# Designing a minibinder for a YgiT-type zinc finger protein

The target is a YgiT-type zinc finger domain-containing protein from Chloroflexota, or possibly one domain of it.

Target sequence: MKNCSFCQGAVESAHIEHVHRWQGRLYILRNVPVEVCNQCGEVYFTPQALKSMDAIVMGKEEPQEYREVPVYTL

Starting binder, 92 residues: DEREIIERVAEAAFRLMASKFAKPDMYPYAYAVEAIYREGGEYFFNAYFLIRIRKNGEILYKYADFNARFRREGDFVYITIDDKEYKFRLNQ

This is the structural model for those sequences.
Amino acid sequence: MKNCSFCQGAVESAHIEHVHRWQGRLYILRNVPVEVCNQCGEVYFTPQALKSMDAIVMGKEEPQEYREVPVYTL
Amino acid sequence: DEREIIERVAEAAFRLMASKFAKPDMYPYAYAVEAIYREGGEYFFNAYFLIRIRKNGEILYKYADFNARFRREGDFVYITIDDKEYKFRLNQ
Repeated sequence: MKNCSFCQGAVESAHIEHVHRWQGRLYILRNVPVEVCNQCGEVYFTPQALKSMDAIVMGKEEPQEYREVPVYTL
Repeated sequence: DEREIIERVAEAAFRLMASKFAKPDMYPYAYAVEAIYREGGEYFFNAYFLIRIRKNGEILYKYADFNARFRREGDFVYITIDDKEYKFRLNQ
């Protein structure tokens, strides 16, 4: 069992929905393999997940769908 | 040019913030600026940086957010992060 680098809590494997931001764009990524601290909630990405995210932002993957995102001015 | 100044400010802010996350198992090594906007004579930017974590023979990555603001006065830029102000000289 890995320990969190910030709080030393237990870190567990999970798959999450992640909203990835890159250079002014948003990408909704499903089923992202991560490690999550169950004490502080810090999320850690695997090298495989990072490689996949890089390919997506470089335009090498086709999106499955688009979602509408409401925009508000305060 | 304004873009060049913003890029230099973003790099300076990254260097200042990276020391905050430097720990035995952590190495902050890359950053990206997500948004820059102007309000009241100041610039505000949101950015994040990528931290490589090497622990127990494994490599993991973490994104860390930061926000900063800056203003320019002549040849100097004043960057504020976490209520602390830093002075940075531009090469004009």

The target site spans loops (including M1, N3, S5, F6 and Q23), strands (including H20–W22, E35 and E42–F45) and helical residues P47, L50 and M53.

All structures and outcomes here are computed, not measured. Each variant is made from and compared with the reference, the best design so far. Initially that is the starting binder, which cannot be placed reliably on the target.

## M26E/Y61V/Y63F

What comes of adding an acid to the binder's first strand and replacing two third-strand tyrosines?

Result: Predicted affinity decreases. Neither design has a reliable pose, so contacts offer no explanation.

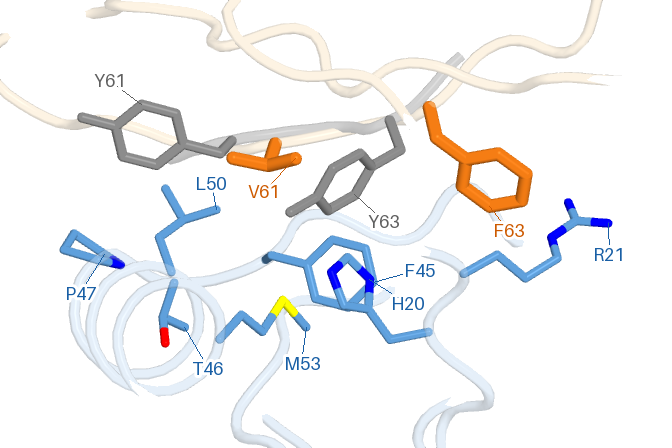
Y61V and Y63F near target H20, F45 and L50, with old side chains gray, new ones orange and target residues blue. Throughout, dashed lines are the polar contacts of just the one model drawn; the text goes by what most predictions agree on, which may be fewer bonds.

## K62Y

Does tyrosine suit the place of this third-strand lysine?

Result: The variant is expected to be a weaker binder. It gives up a positive charge, and its placement stays uncertain.

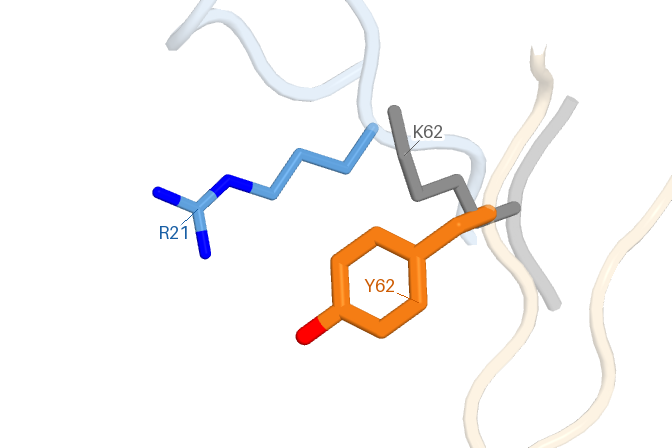
K62Y near target R21, with the old binder overlaid on the new pose.

## L50M/K55G

How do methionine and glycine fare in the binder's second strand?

Result: The pair is computed to be unfavorable. Glycine often destabilizes strands, but there is no dependable complex, and neither mutation is isolated.

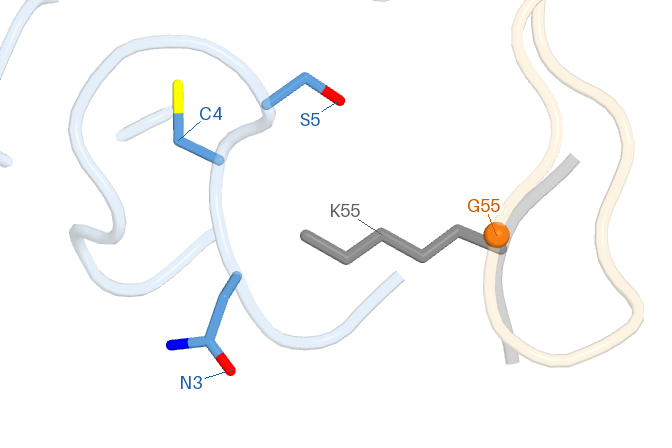
K55G beside target N3, C4 and S5.

## E34D/E58W/Y61L

What if a shorter first-strand acid accompanies tryptophan and leucine in the third strand?

Result: This variant is inferior by the score, with no trustworthy interface to show why.

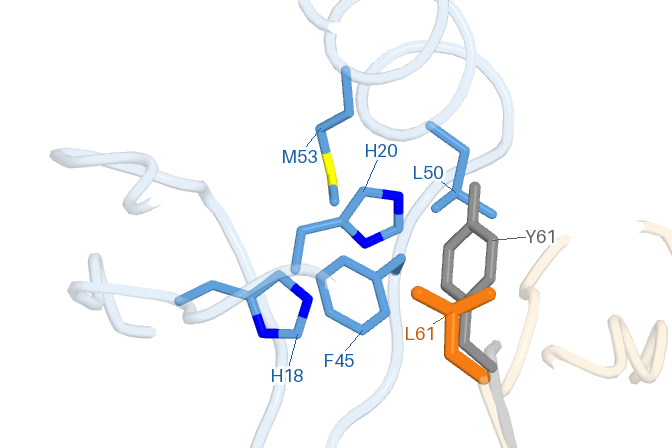
Y61L near target H20, F45 and L50, with the old binder overlaid on the new pose.

## L60F

What does an aromatic ring do in place of this third-strand leucine?

Result: Predicted affinity is about the same. A credible pose does appear, with binder F60 against target M1, E35 and Y44, but the mutation is not kept.

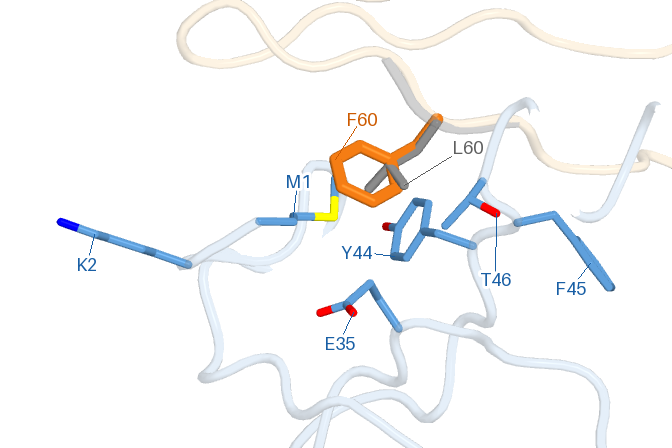
L60F beside target M1, E35 and Y44.

## K62I

Can a branched hydrophobic residue replace lysine in the third strand?

Result: Predicted affinity is lower. Isoleucine generally suits strands, and with the pose unsettled, the cause is unclear.

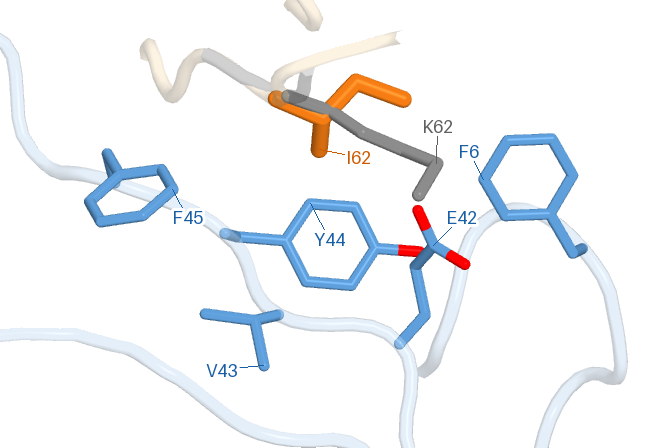
K62I near target F6, E42 and Y44.

## V33F

Does enlarging a first-strand valine matter?

Result: The variant is roughly level by the score and is set aside. Its position on the target remains unresolved.

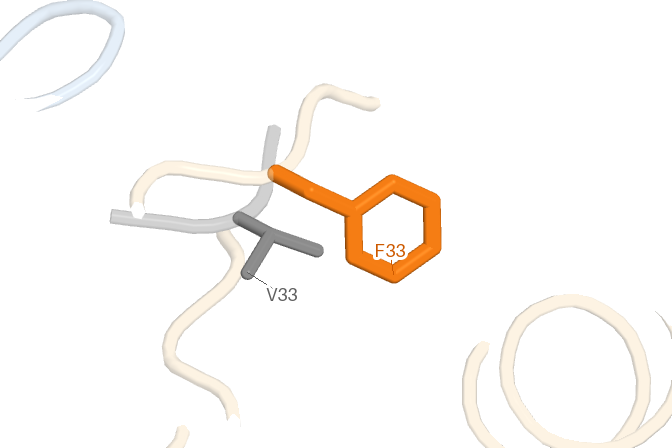
V33F, with no target residue near enough to draw.

## K55I/Y61L/K62L

What happens when three positions in the second and third strands turn aliphatic?

Result: The combination is computed to be unfavorable. It removes two positive charges and a ring, and yields no dependable contacts to interpret.

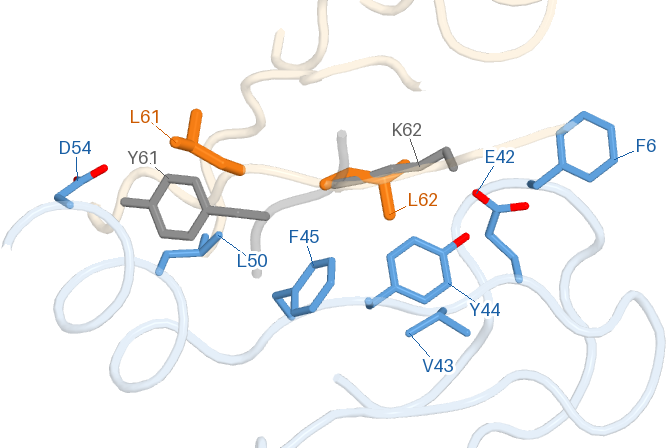
Y61L and K62L near target F6, E42, Y44 and F45.

## L50F/K55E

How does the second strand respond to an added ring and a reversed charge?

Result: A weaker binder is expected. The modelled complex is too uncertain to implicate either mutation.

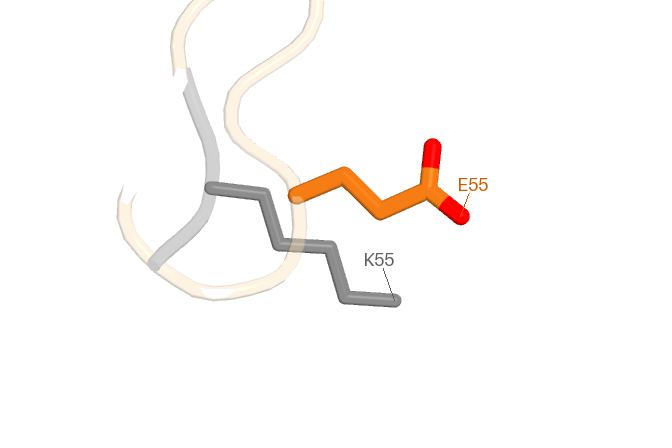
K55E, with the old binder overlaid on the new pose and no target residue in drawing range.

## L60Y

What does tyrosine bring to binder position 60?

Result: Predicted affinity is essentially unchanged, and leucine stays. Tyrosine differs from phenylalanine only by a hydroxyl, yet here no reliable pose emerges.

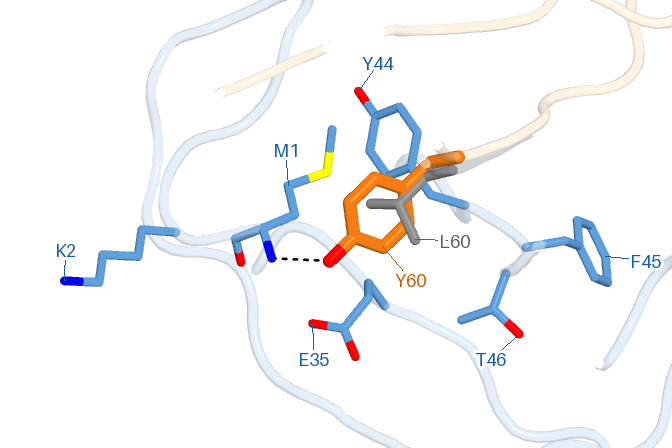
L60Y beside target M1, E35 and Y44.

## E34M/Y61N/K62L

What if two charged strand residues become hydrophobic and a tyrosine becomes asparagine?

Result: Predicted affinity decreases, for reasons the uncertain pose cannot reveal. The starting binder remains the reference.

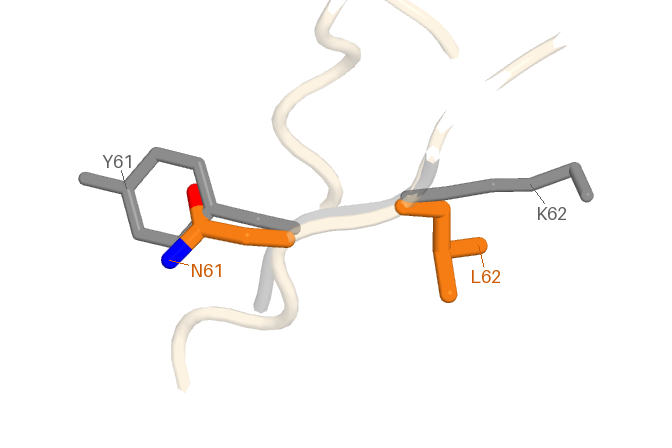
Y61N and K62L, with the old binder overlaid on the new pose and no target residue close enough to show.

## Y48D

How does a small acid compare with tyrosine in the second strand?

Result: Predicted affinity is far higher, and this variant becomes the reference. Previously unplaced, the binder now adopts a well-defined pose in which its D48 forms a salt bridge with target R21 and rests against target W22. A short carboxylate paired with arginine's positive charge plausibly anchors the binder in a way that bulky, neutral tyrosine cannot.

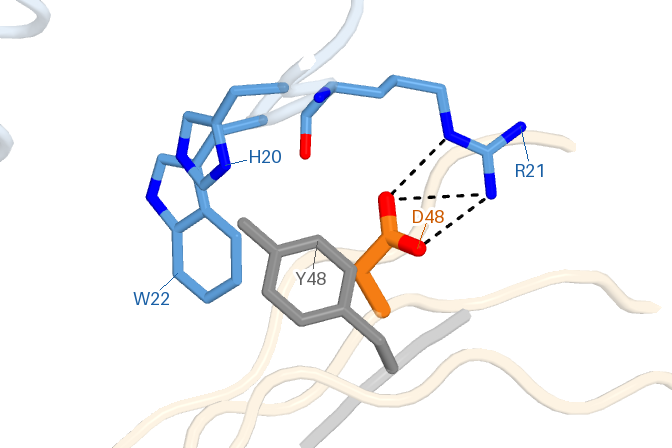
Y48D beside target H20, R21 and W22.

## K20W/D48E/Y61I

What follows from lengthening that acid, with tryptophan in the first helix and isoleucine in the third strand?

Result: The variant is expected to be a much weaker binder, and the defined pose is lost. In the reference, binder K20 grazes target F6, binder D48 pairs with target R21, and binder Y61 lies against target P47 and L50 while sharing a backbone hydrogen bond with target F45. A longer acid may misalign the salt bridge, or isoleucine may fill the tyrosine's space poorly; the effects cannot be separated.

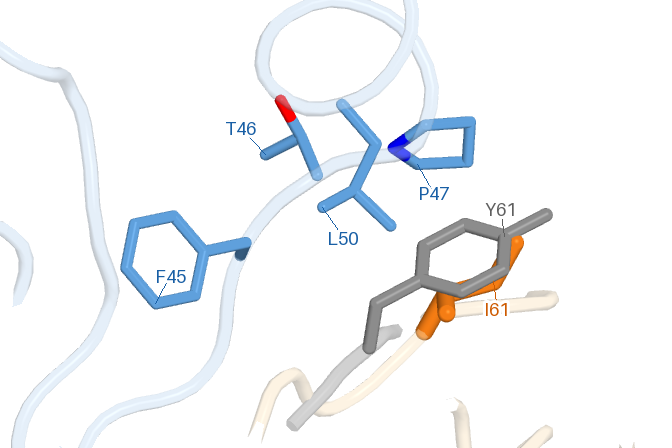
Y61I near target F45, P47 and L50.

## A22Y/I59Y

What do tyrosines do in a binder loop and the third strand?

Result: The pair is inferior by the score. Binder A22 has a backbone-to-backbone hydrogen bond with target S5, whereas Y22 makes no lasting contact. Binder position 59 only brushes target P47 either way. Elsewhere, binder F21 leaves target F6, and binder E58 loses its hydrogen bond to the backbone of target M1. The added bulk may dislodge the binder from the target's N-terminal loop.

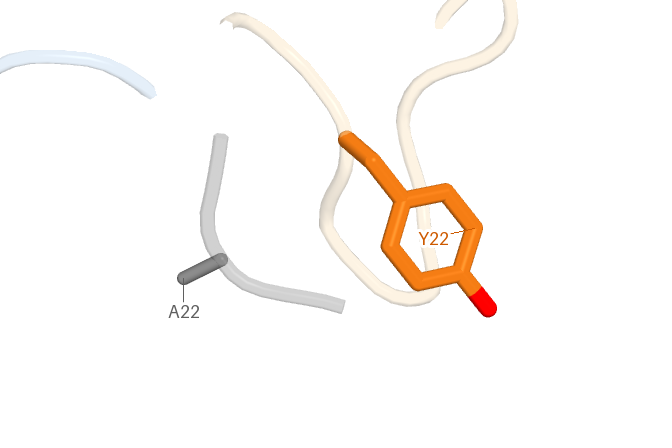
A22Y, with the old binder overlaid on the new pose and no target residue near enough to draw.

## M17A/F21Y

What is the effect of trimming a methionine and adding a hydroxyl in the first helix?

Result: Predicted affinity increases, and both mutations join the reference. Binder position 17 has no persistent target contact before or after. Binder F21 touches target S5 and F6, while Y21 keeps only F6, and binder K62 newly meets target E42. A small repositioning may be responsible, but the contacts at the mutated positions do not explain the gain.

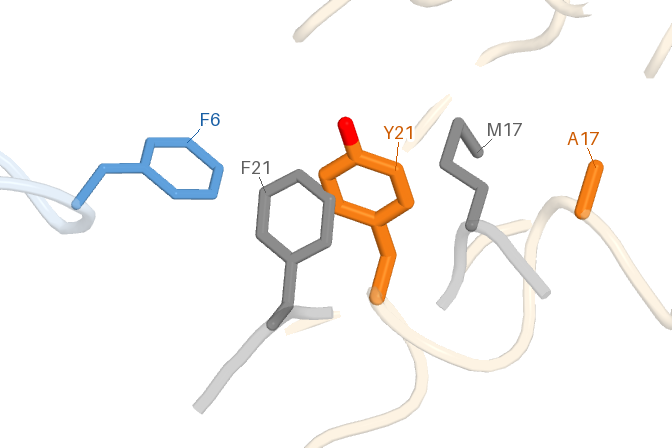
F21Y and M17A with target F6, the old binder overlaid on the new pose.

## E34P/L50E/D65W

How do proline, glutamate and tryptophan fare in the first, second and third strands, respectively?

Result: The set is computed to be strongly unfavorable, and the binder can no longer be placed reliably. In the reference, binder E34 lies along target R21–Q23 and hydrogen-bonds to the backbone of target Q23 and G24. Binder L50 leans on target W22, and binder D65 skims target R21. Proline lacks the carboxylate and may distort the strand, while a charge may sit poorly against tryptophan, though no single cause is isolated.

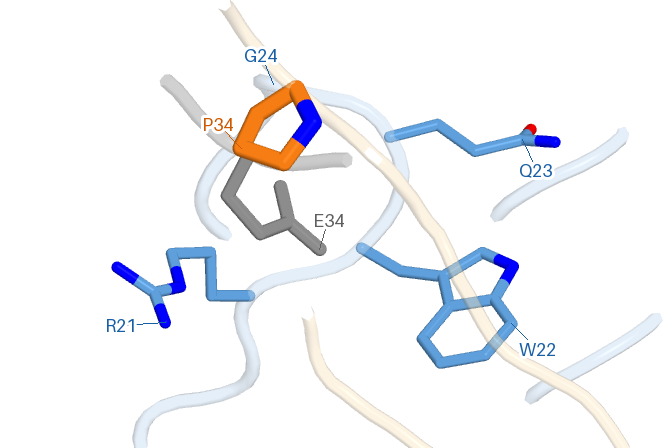
E34P near target R21–G24, with the variant overlaid on the earlier design's pose.

## F49I/K55Q/L60F

What happens when L60F returns alongside isoleucine and glutamine in the second strand?

Result: This variant is superior by the score and becomes the reference. Like the lysine before it, binder Q55 touches target M1 and hydrogen-bonds to the backbone of target N3, and it adds a bond to the backbone of target K2. Binder I49 gives up a marginal contact with target W22. Binder F60 retains target M1 and E35 but loses Y44 and T46. Glutamine's amide, both donor and acceptor, may suit the loop backbone, but the credit belongs to the group.

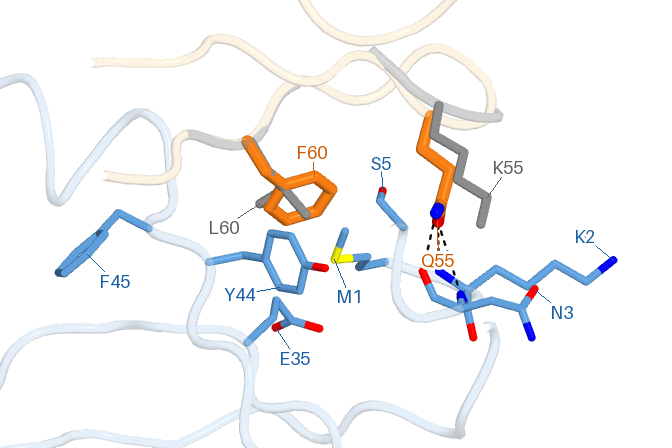
L60F and K55Q near target M1, K2, N3 and E35.

## E34K

What does reversing this first-strand charge do?

Result: Predicted affinity is far lower, and glutamate stays. Binder K34 still touches target R21, but loses target W22 and the hydrogen bonds to the backbone of target Q23 and G24. Binder A32 also leaves Q23, while binder N46 and D48 lose their hydrogen bond and salt bridge to R21. Lysine's side chain cannot accept hydrogen bonds and probably repels the arginine, unsettling the whole patch.

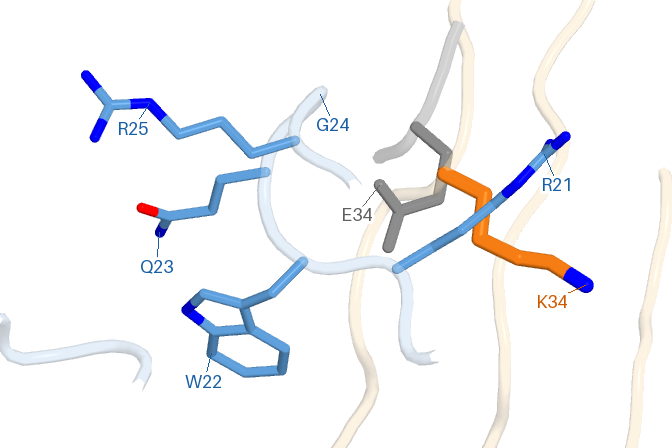
E34K beside target R21–R25.

## The final design and what the target wants

The best design is M17A/F21Y/Y48D/F49I/K55Q/L60F, with a confidently modelled interface and far higher predicted affinity than the start.

Final sequence: DEREIIERVAEAAFRLAASKYAKPDMYPYAYAVEAIYREGGEYFFNADILIRIRQNGEIFYKYADFNARFRREGDFVYITIDDKEYKFRLNQ

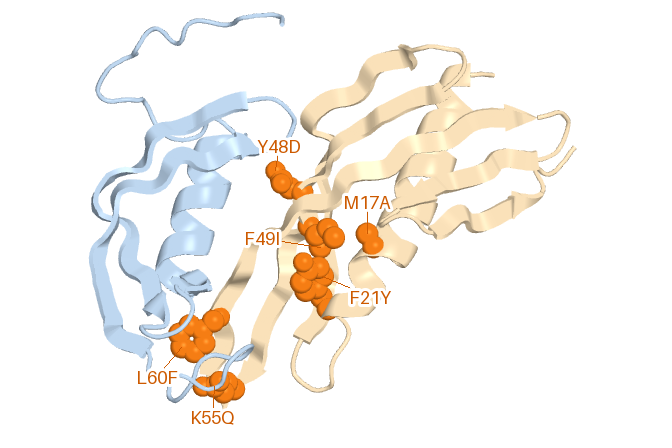
The final complex, with the target pale blue, the binder pale orange and side chains that differ from the start as orange spheres.

Above all, the predictions favor acids facing target R21–G24: a short aspartate at binder position 48 for the salt bridge, and glutamate at 34 for the loop backbone. Single mutations support both. Binder N46 adds a hydrogen bond to the same arginine.

Along the target's N-terminal loop, the modelled interface uses hydrogen bonds from binder Q55 and E58, with binder Y21 and M26 covering target F6. In the binder's third strand, aromatic Y61 and Y63 meet the hydrophobic surface around target F45 and L50, and binder K62 pairs with target E42. Binder position 60 appears tolerant of leucine or a ring.

The predictions disfavor lysine at binder position 34 and tyrosine at 48. Every variant replacing binder Y61 or K62 also fares worse, although most lack a reliable pose and Y61 never changes alone. Proline at 34, glutamate at 48 or 50, and bulk at 22 are suspect only from combined mutations.